# Mutating a nanobody against a Mesorhizobium DUF982 domain-containing protein

Target, the DUF982 domain-containing protein: MAKRTWFYPEVRLLLGRERINVNSLEQAAQILMSDDWPLHDRTCEHAAEMLVKALLGDVDVVEARRAFEAAAKEARILVR

Starting nanobody: QVKLEESGGGLVQAGRSLRLSCAASEHIDALALVGWFRQAPGKERESVAVIIFSVGSISYADSVKGRFTISRDNAKKTLYLQMNSLKPEDTAVYYCAALDRSRRGPFSWGQGTQVTVSS

Computed backbone of the complex, before any changes:
């Protein structure tokens, strides 16, 4: 539909030995809420809520991206 | 993909209560996220109440805090929304939603159940 769910710049992750480039709310939510995500703390919780709200239009995509990036940084998997 | 079906909607007078149910094809506690969302006529869909099992949190929209309670019966594969002190502003189609734990699992949505609150 018309609602934008992609974002730029992409958020780049190193999950184990796998490099993952994340550029959509759907992809971000799927990976963050999966069993593969390494750290489920309050930062992760906030990001999960923000991603879901953004998918539904309640929150700006940019703010959800920021929350997701912060969770990746806290989990020490964010890469440049 | 988890399958979801809502029930329990209807017409109710303001100040009264309703309980919505969502039957799932999977045990609720095996999912990454479950929640209730709603969409009023002419408005965007909004979150109402969400359980995020990966971090063990429950979140409510400010407009429903203290009035609505999300819960589940894992054995019955059922998610509930207890809606007390209903207001006309709560009139909407209510949807349950879920995300499984795989990195490739899609968000799943129910068909929706109408709640109409008359003054």
């Amino acid at each position: 539909m018309a609602k934008r769910t992609w974002f730029y710049p992409e958020v780049r992750l190193l999950l184990g030995r796998e490099r993952i480039n994340v550029n959509s709310l759907e992809q971000a939510a799927q990976i963050l809420m999966s069993d593969d995500w390494p750290l489920h703390d309050r930062t992760c919780e906030h990001a999960a809520e923000m991603l879901v709200k953004a998918l539904l239009g309640d929150v700006d995509v940019v703010e959800a991206r920021r929350a997701f990036e912060a969770a990746a940084k806290e989990a020490r998997i964010l890469v440049r | 993909q988890v399958k979801l079906e809502e029930s329990g909607g209807g017409l109710v007078q303001a100040g009264r209560s309703l309980r919505l149910s969502c039957a799932a094809s999977e045990h609720i506690d095996a999912l990454a996220l479950v929640g209730w969302f709603r969409q009023a006529p002419g408005k965007e869909r909004e979150s109402v109440a969400v359980i995020i099992f990966s971090v063990g949190s429950i979140s409510y929209a400010d407009s429903v805090k203290g009035r609505f309670t999300i819960s589940r019966d894992n054995a019955k594969k059922t998610l509930y929304l207890q809606m007390n002190s209903l207001k006309p502003e709560d009139t909407a189609v209510y949807y349950c939603a879920a995300l499984d734990r795989s990195r490739r699992g899609p968000f799943s949505w129910g068909q929706g159940t109408q709640v109409t609150v008359s003054s």

All structures and binding effects here are computed, and only experiments could confirm them.

## A32G+S59A+R103N

Problem: In the starting binder, our first baseline, A32 (CDR1) touches target M33 and S59 (CDR2) has no steady partner. R103 (CDR3) lies against target L15 and I31 and forms salt bridges with E18 and D36. Would this mutant lose grip?

Solution: Yes, its predicted grip loosens, so the baseline stays. No reliable pose emerges, but neutral asparagine cannot keep those salt bridges, which may contribute.

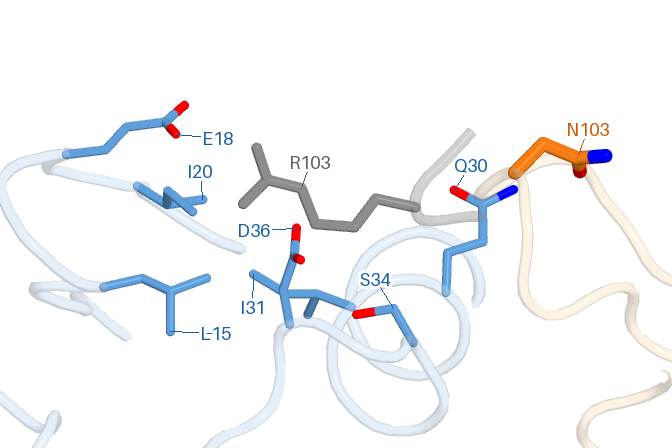
R103N overlaid on the baseline pose, old side chain gray and new orange, with target residues including E18 and D36 blue. Only one of the repeated predictions is pictured each time, with dashes for its possible hydrogen bonds; the text goes by what most predictions agree on, which may be fewer bonds.

## I52T+L99E

Problem: Binder I52 (CDR2) touches target A48; L99 (CDR3) touches target A29 and Q30. Any binding penalty?

Solution: Yes, a large predicted penalty, with no dependable pose. Both mutations put polar groups at largely nonpolar contacts, where shedding water is probably costly.

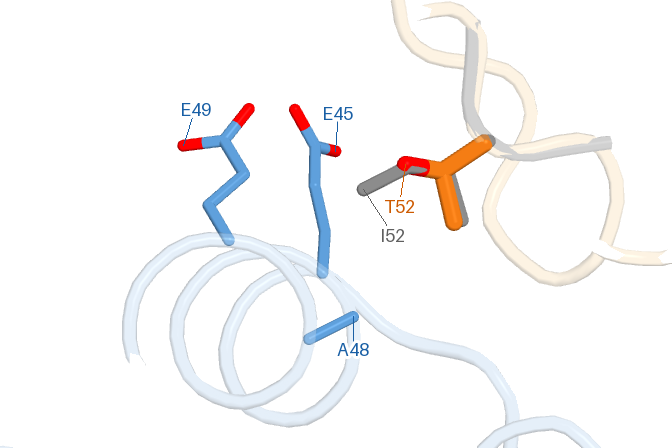
I52T overlaid on the baseline pose, near target E45, A48 and E49.

## S54Y+S57P+S59Y

Problem: In CDR2, S54 grazes target M33, S57 grazes target E49, and S59 is free. Does this mutant qualify for a budget reserved for improvements?

Solution: It doesn't; predicted binding is about flat. Y54 reaches target H40, Y59 meets target E49, and P57 brushes target E45, apparently to little net benefit.

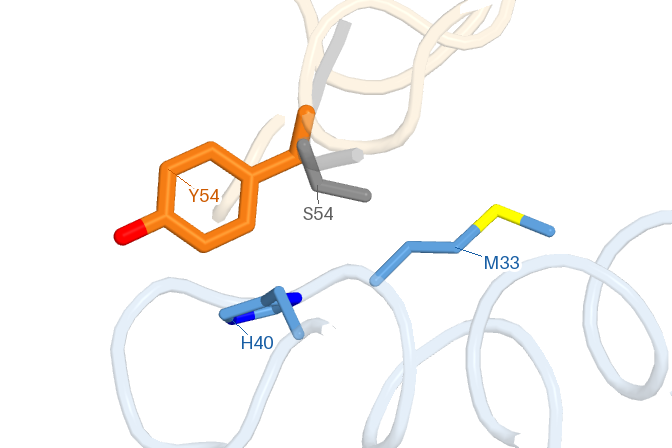
S54Y with target M33 and H40.

## S54R+S102H+R103D

Problem: Binder S54 grazes target M33, S102 (CDR3) grazes target Q30 and S34, and R103 pairs with target E18 and D36. Does this mutant bind better?

Solution: Yes, it is predicted to, and it becomes the baseline. R54 and H102 hydrogen-bond to target H40 and D35, respectively. D103 disengages, but neighboring R104 picks up target I31 and D36, plausibly compensating.

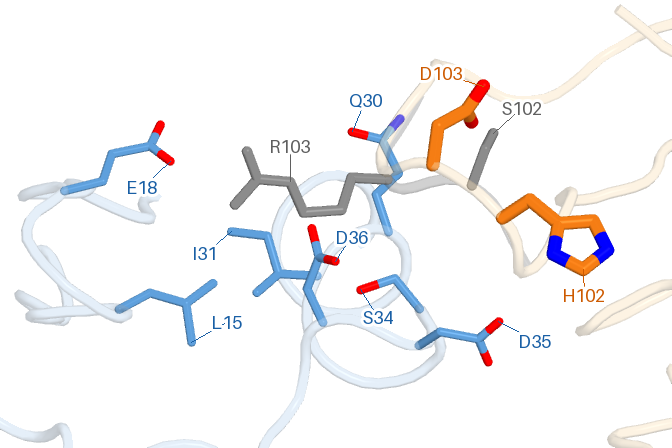
R103D+S102H with target E18, D35 and D36.

## L33Y+I52G+R104T

Problem: Binder L33 (CDR1) touches target M33, and I52 now touches target M33, A48 and V52. R104 (CDR3) bridges target E18 and D36. Is this mutant worth pursuing?

Solution: No, modelled binding is far worse, and the pose is uncertain. Losing both nonpolar bulk at 52 and charge at 104 is a likely cause.

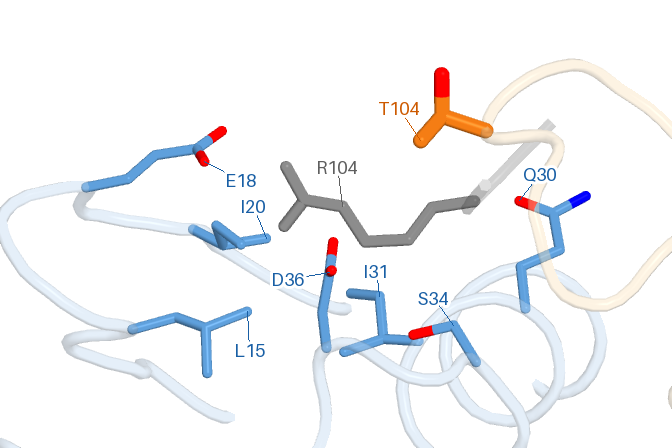
R104T overlaid on the baseline pose, near target E18 and D36.

## I52K+V55H+S57N

Problem: In CDR2, I52 meets target M33, A48 and V52, V55 meets target E45 and E49, and S57 grazes that E49. Is binding increased, decreased or unchanged?

Solution: Decreased, by prediction. K52 keeps only target A48, while H55 touches target E45 and N57 skims it. Lysine gains no salt bridge, so the lost packing seems uncompensated.

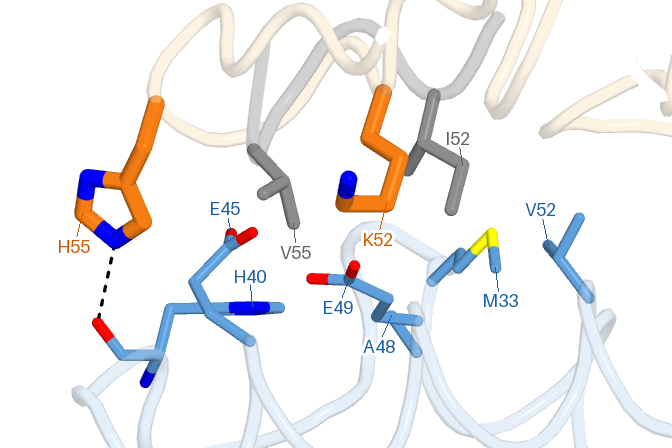
I52K+V55H with target M33, E45, A48 and V52.

## I52N+R54K+L99G

Problem: Binder I52 occupies that nonpolar patch, R54 hydrogen-bonds to target H40, and L99 covers target A29 and Q30. Would this mutant lose grip?

Solution: Yes, its computed grip loosens greatly. N52 keeps only target V52, and G99 scarcely reaches target Q30. K54 adds contacts, including target L32 and C44, but these apparently cannot replace two hydrophobic side chains.

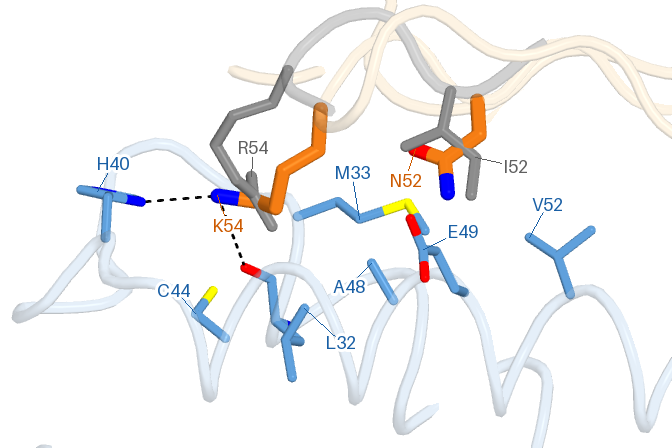
R54K+I52N with target L32, H40, C44 and V52.

## R54S+R104H+F107W

Problem: Binder R54 contacts target H40, R104 bridges target E18 and D36, and F107 (CDR3) rests on target E26. Any binding penalty?

Solution: Yes, a large predicted one. W107 meets target L55, but S54 and H104 make only glancing contacts. Shorter, mostly neutral histidine probably suits the acidic pair poorly.

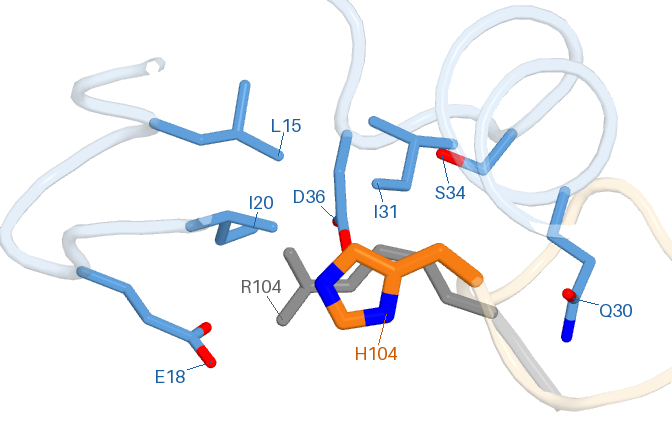
R104H with target E18, I31 and D36.

## I52P+L99P

Problem: Binder I52 contacts target M33, A48 and V52; L99 contacts target A29 and Q30. Does this mutant qualify as an improvement?

Solution: It doesn't; predicted binding drops sharply. The prolines keep only target M33 and Q30, and binder R101 loses its backbone hydrogen bond with target D35. Proline's rigidity may distort the loops.

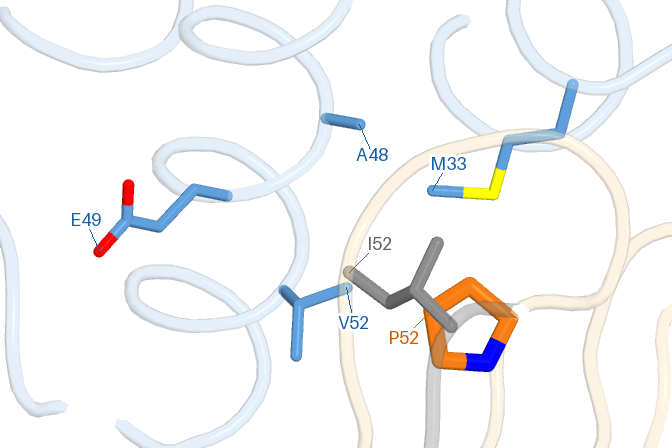
I52P with target M33, A48 and V52.

## L33F+R104G

Problem: Binder L33 touches target M33; R104 lies along target I31 and S34 and pairs with E18 and D36. Does this mutant bind better?

Solution: No, far worse in the prediction. F33 adds target V52, but G104 merely skims target Q30. The lost salt bridges probably outweigh any extra packing.

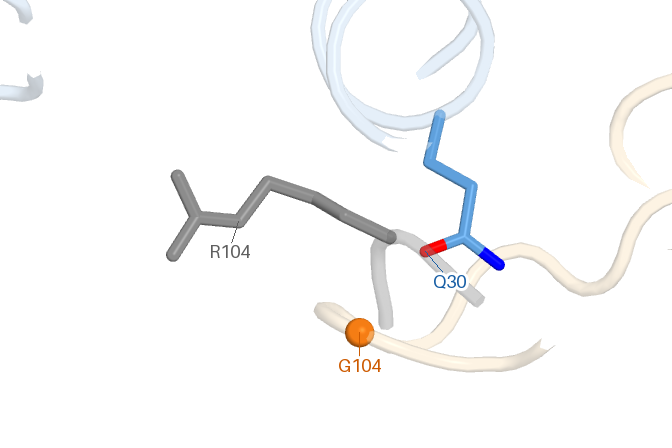
R104G near target Q30, with the old binder overlaid on the new pose.

## L99M+R101A+G105L

Problem: In CDR3, L99 covers target A29 and Q30, R101 lies against target D35, and G105 grazes target Q30. Is this mutant worth pursuing?

Solution: No, it is expected to bind worse. M99 adds target M33, L105 gains nothing, and A101 keeps only the backbone hydrogen bond with target D35. Removing a positive charge beside that aspartate may hurt.

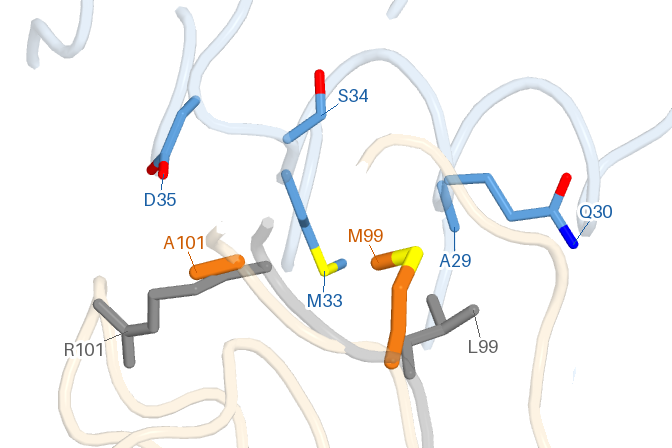
L99M+R101A with target A29, M33 and D35.

## V50Y+L99F+G105L

Problem: Binder V50 (CDR2) touches target V52, while L99 and G105 sit by target Q30. Is binding increased, decreased or unchanged?

Solution: Predicted binding is decreased. Y50 keeps target V52, F99 adds target M33, and L105's backbone hydrogen-bonds to target Q30. However, the pose shifts and binder S47 loses target L56, suggesting that the extra bulk displaces the nanobody.

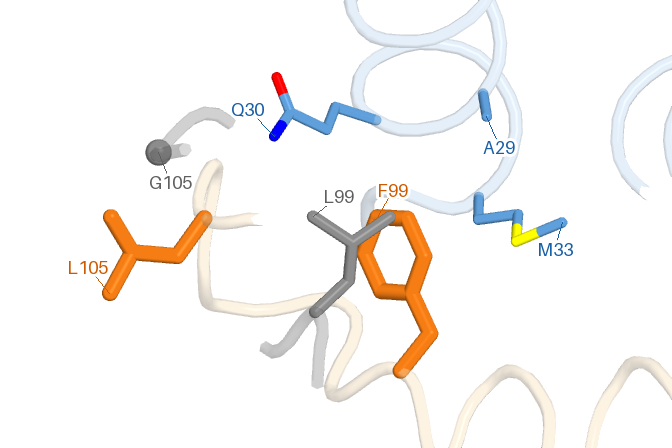
L99F+G105L with target A29, Q30 and M33.

## I52R+F107W

Problem: Binder I52 contacts target M33, A48 and V52; F107 contacts target E26. Would this mutant lose grip?

Solution: No, its predicted grip tightens, making it the baseline. Unlike the earlier lysine, R52 preserves the packing and forms a salt bridge with target E45. W107 adds target L55 and hydrogen-bonds to the target's E26 backbone, which phenylalanine's ring cannot do. Either mutation could drive the gain.

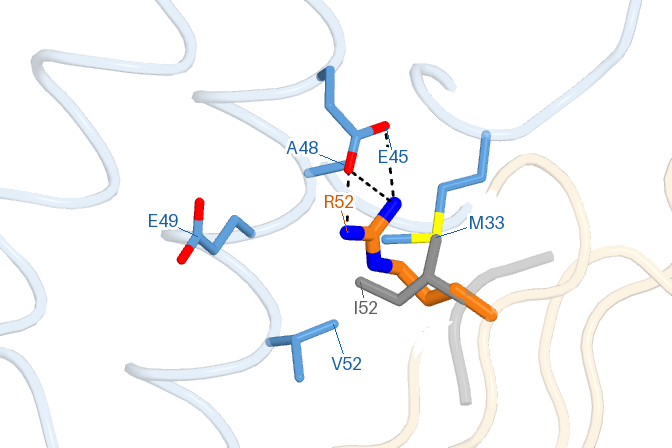
I52R with target M33, E45, A48 and V52.

## L33I+S59I+R104E

Problem: Binder L33 touches target M33, S59 grazes target V52 and L56, and R104 bridges target E18 and D36. Any binding penalty?

Solution: Yes, a large computed penalty, without a trustworthy pose. The target's acidic pair would probably repel E104.

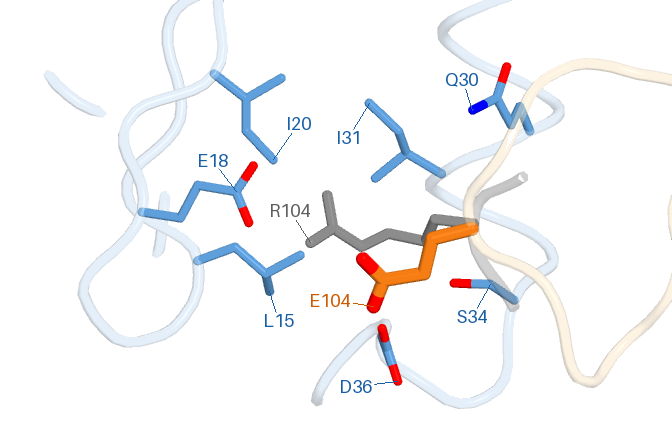
R104E overlaid on the baseline pose, near target E18 and D36.

## L33Q+W107N

Problem: Binder L33 meets target M33; W107 meets target E26 and L55. If only improvements get funded, does this mutant qualify?

Solution: It doesn't; predicted binding falls steeply and the pose is unresolved. Polar amides are probably poor partners for the target's methionine and leucine.

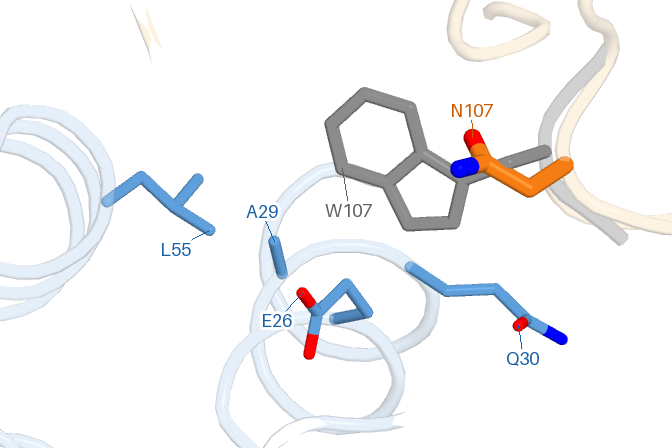
W107N overlaid on the baseline pose, near target E26 and L55.

## L33G+R101Y+P106H

Problem: Binder L33 touches target M33, R101 holds target D35, and P106 (CDR3) grazes target Q30. Does this mutant bind better?

Solution: No, modelled binding is far worse. Without a reliable pose, lost packing at 33 and lost charge at 101 remain only candidate explanations.

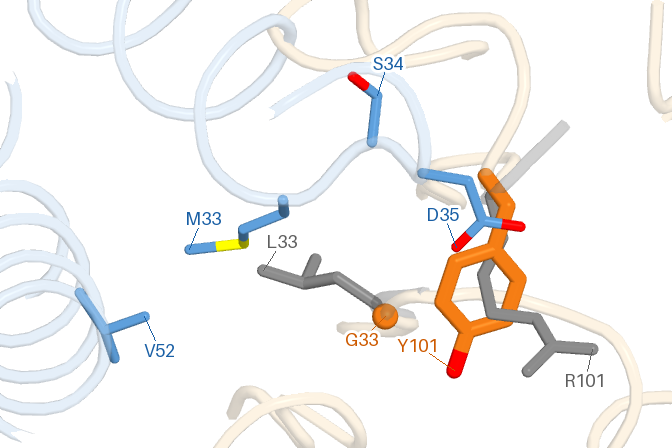
R101Y+L33G overlaid on the baseline pose, near target M33 and D35.

## R54S+D103R+P106G

Problem: Binder R54 touches target H40, D103 has no steady partner, and P106 grazes target Q30. Is this mutant worth pursuing?

Solution: Yes, it is predicted to bind better and becomes the baseline. Restored R103 bridges target E18 and D36 and takes over target L15 and Q30 from R104. Framework E44 gains target K3 and R4, while S54 and G106 hardly engage. Arginine plausibly suits this acidic site better than aspartate, and glycine may help the loop settle.

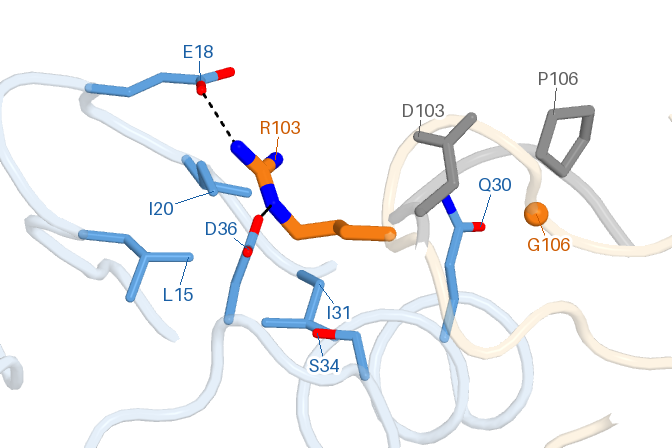
D103R+P106G with target L15, E18, Q30 and D36.

## V50K+R101N+R103K

Problem: Binder V50 touches target V52, R101 forms a salt bridge with target D35, and R103 bridges target E18 and D36. Is binding increased, decreased or unchanged?

Solution: Greatly decreased in the prediction, with no convincing pose. K50 may bury a charge, N101 cannot form a salt bridge, and K103 lacks arginine's broad hydrogen-bonding group.

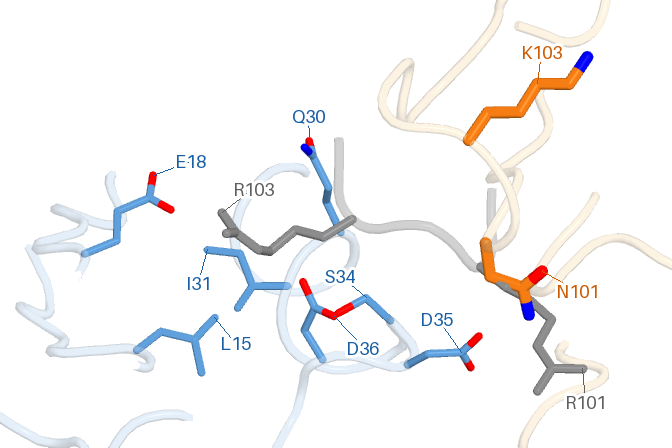
R103K+R101N overlaid on the baseline pose, near target E18, D35 and D36.

## I52R+S102H+P106G+F107W

The best design overall: QVKLEESGGGLVQAGRSLRLSCAASEHIDALALVGWFRQAPGKERESVAVIRFSVGSISYADSVKGRFTISRDNAKKTLYLQMNSLKPEDTAVYYCAALDRHRRGGWSWGQGTQVTVSS

It carries these four mutations, with positions 54 and 103 back at their starting residues. Its predicted binding is far better than the start's, and its interface is modelled with confidence.

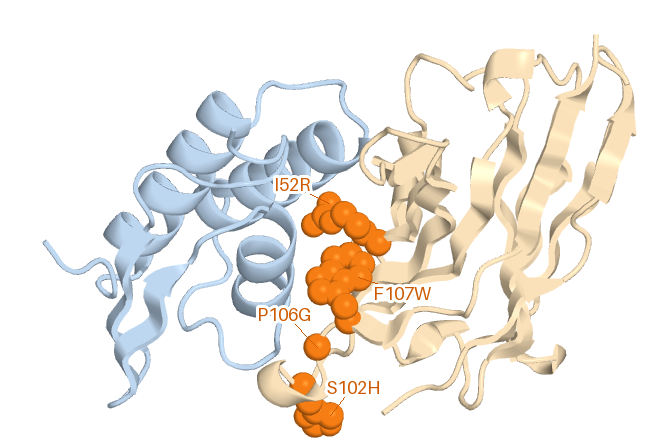
The final complex, target pale blue and binder pale orange, with side chains that differ from the start as orange spheres.

## What this target wants

The predictions favor CDR3 arginines: R101 at target D35, and R103 or R104, preferably both, at target E18 and D36. They also favor moderate hydrophobic side chains, with L33 on target M33, V50 on target V52, and L99 on target A29, Q30 and M33.

Binder R52 and W107 combine packing with polar bonds to target E45 and E26, respectively. The framework adds support, with E44 and R45 at target R4, and S47 at target L55 and L56.

The predictions discourage removing R104, shrinking 52 or 99, and adding bulk merely to gain contacts. Because every mutant combines mutations, these single-position preferences remain inferences.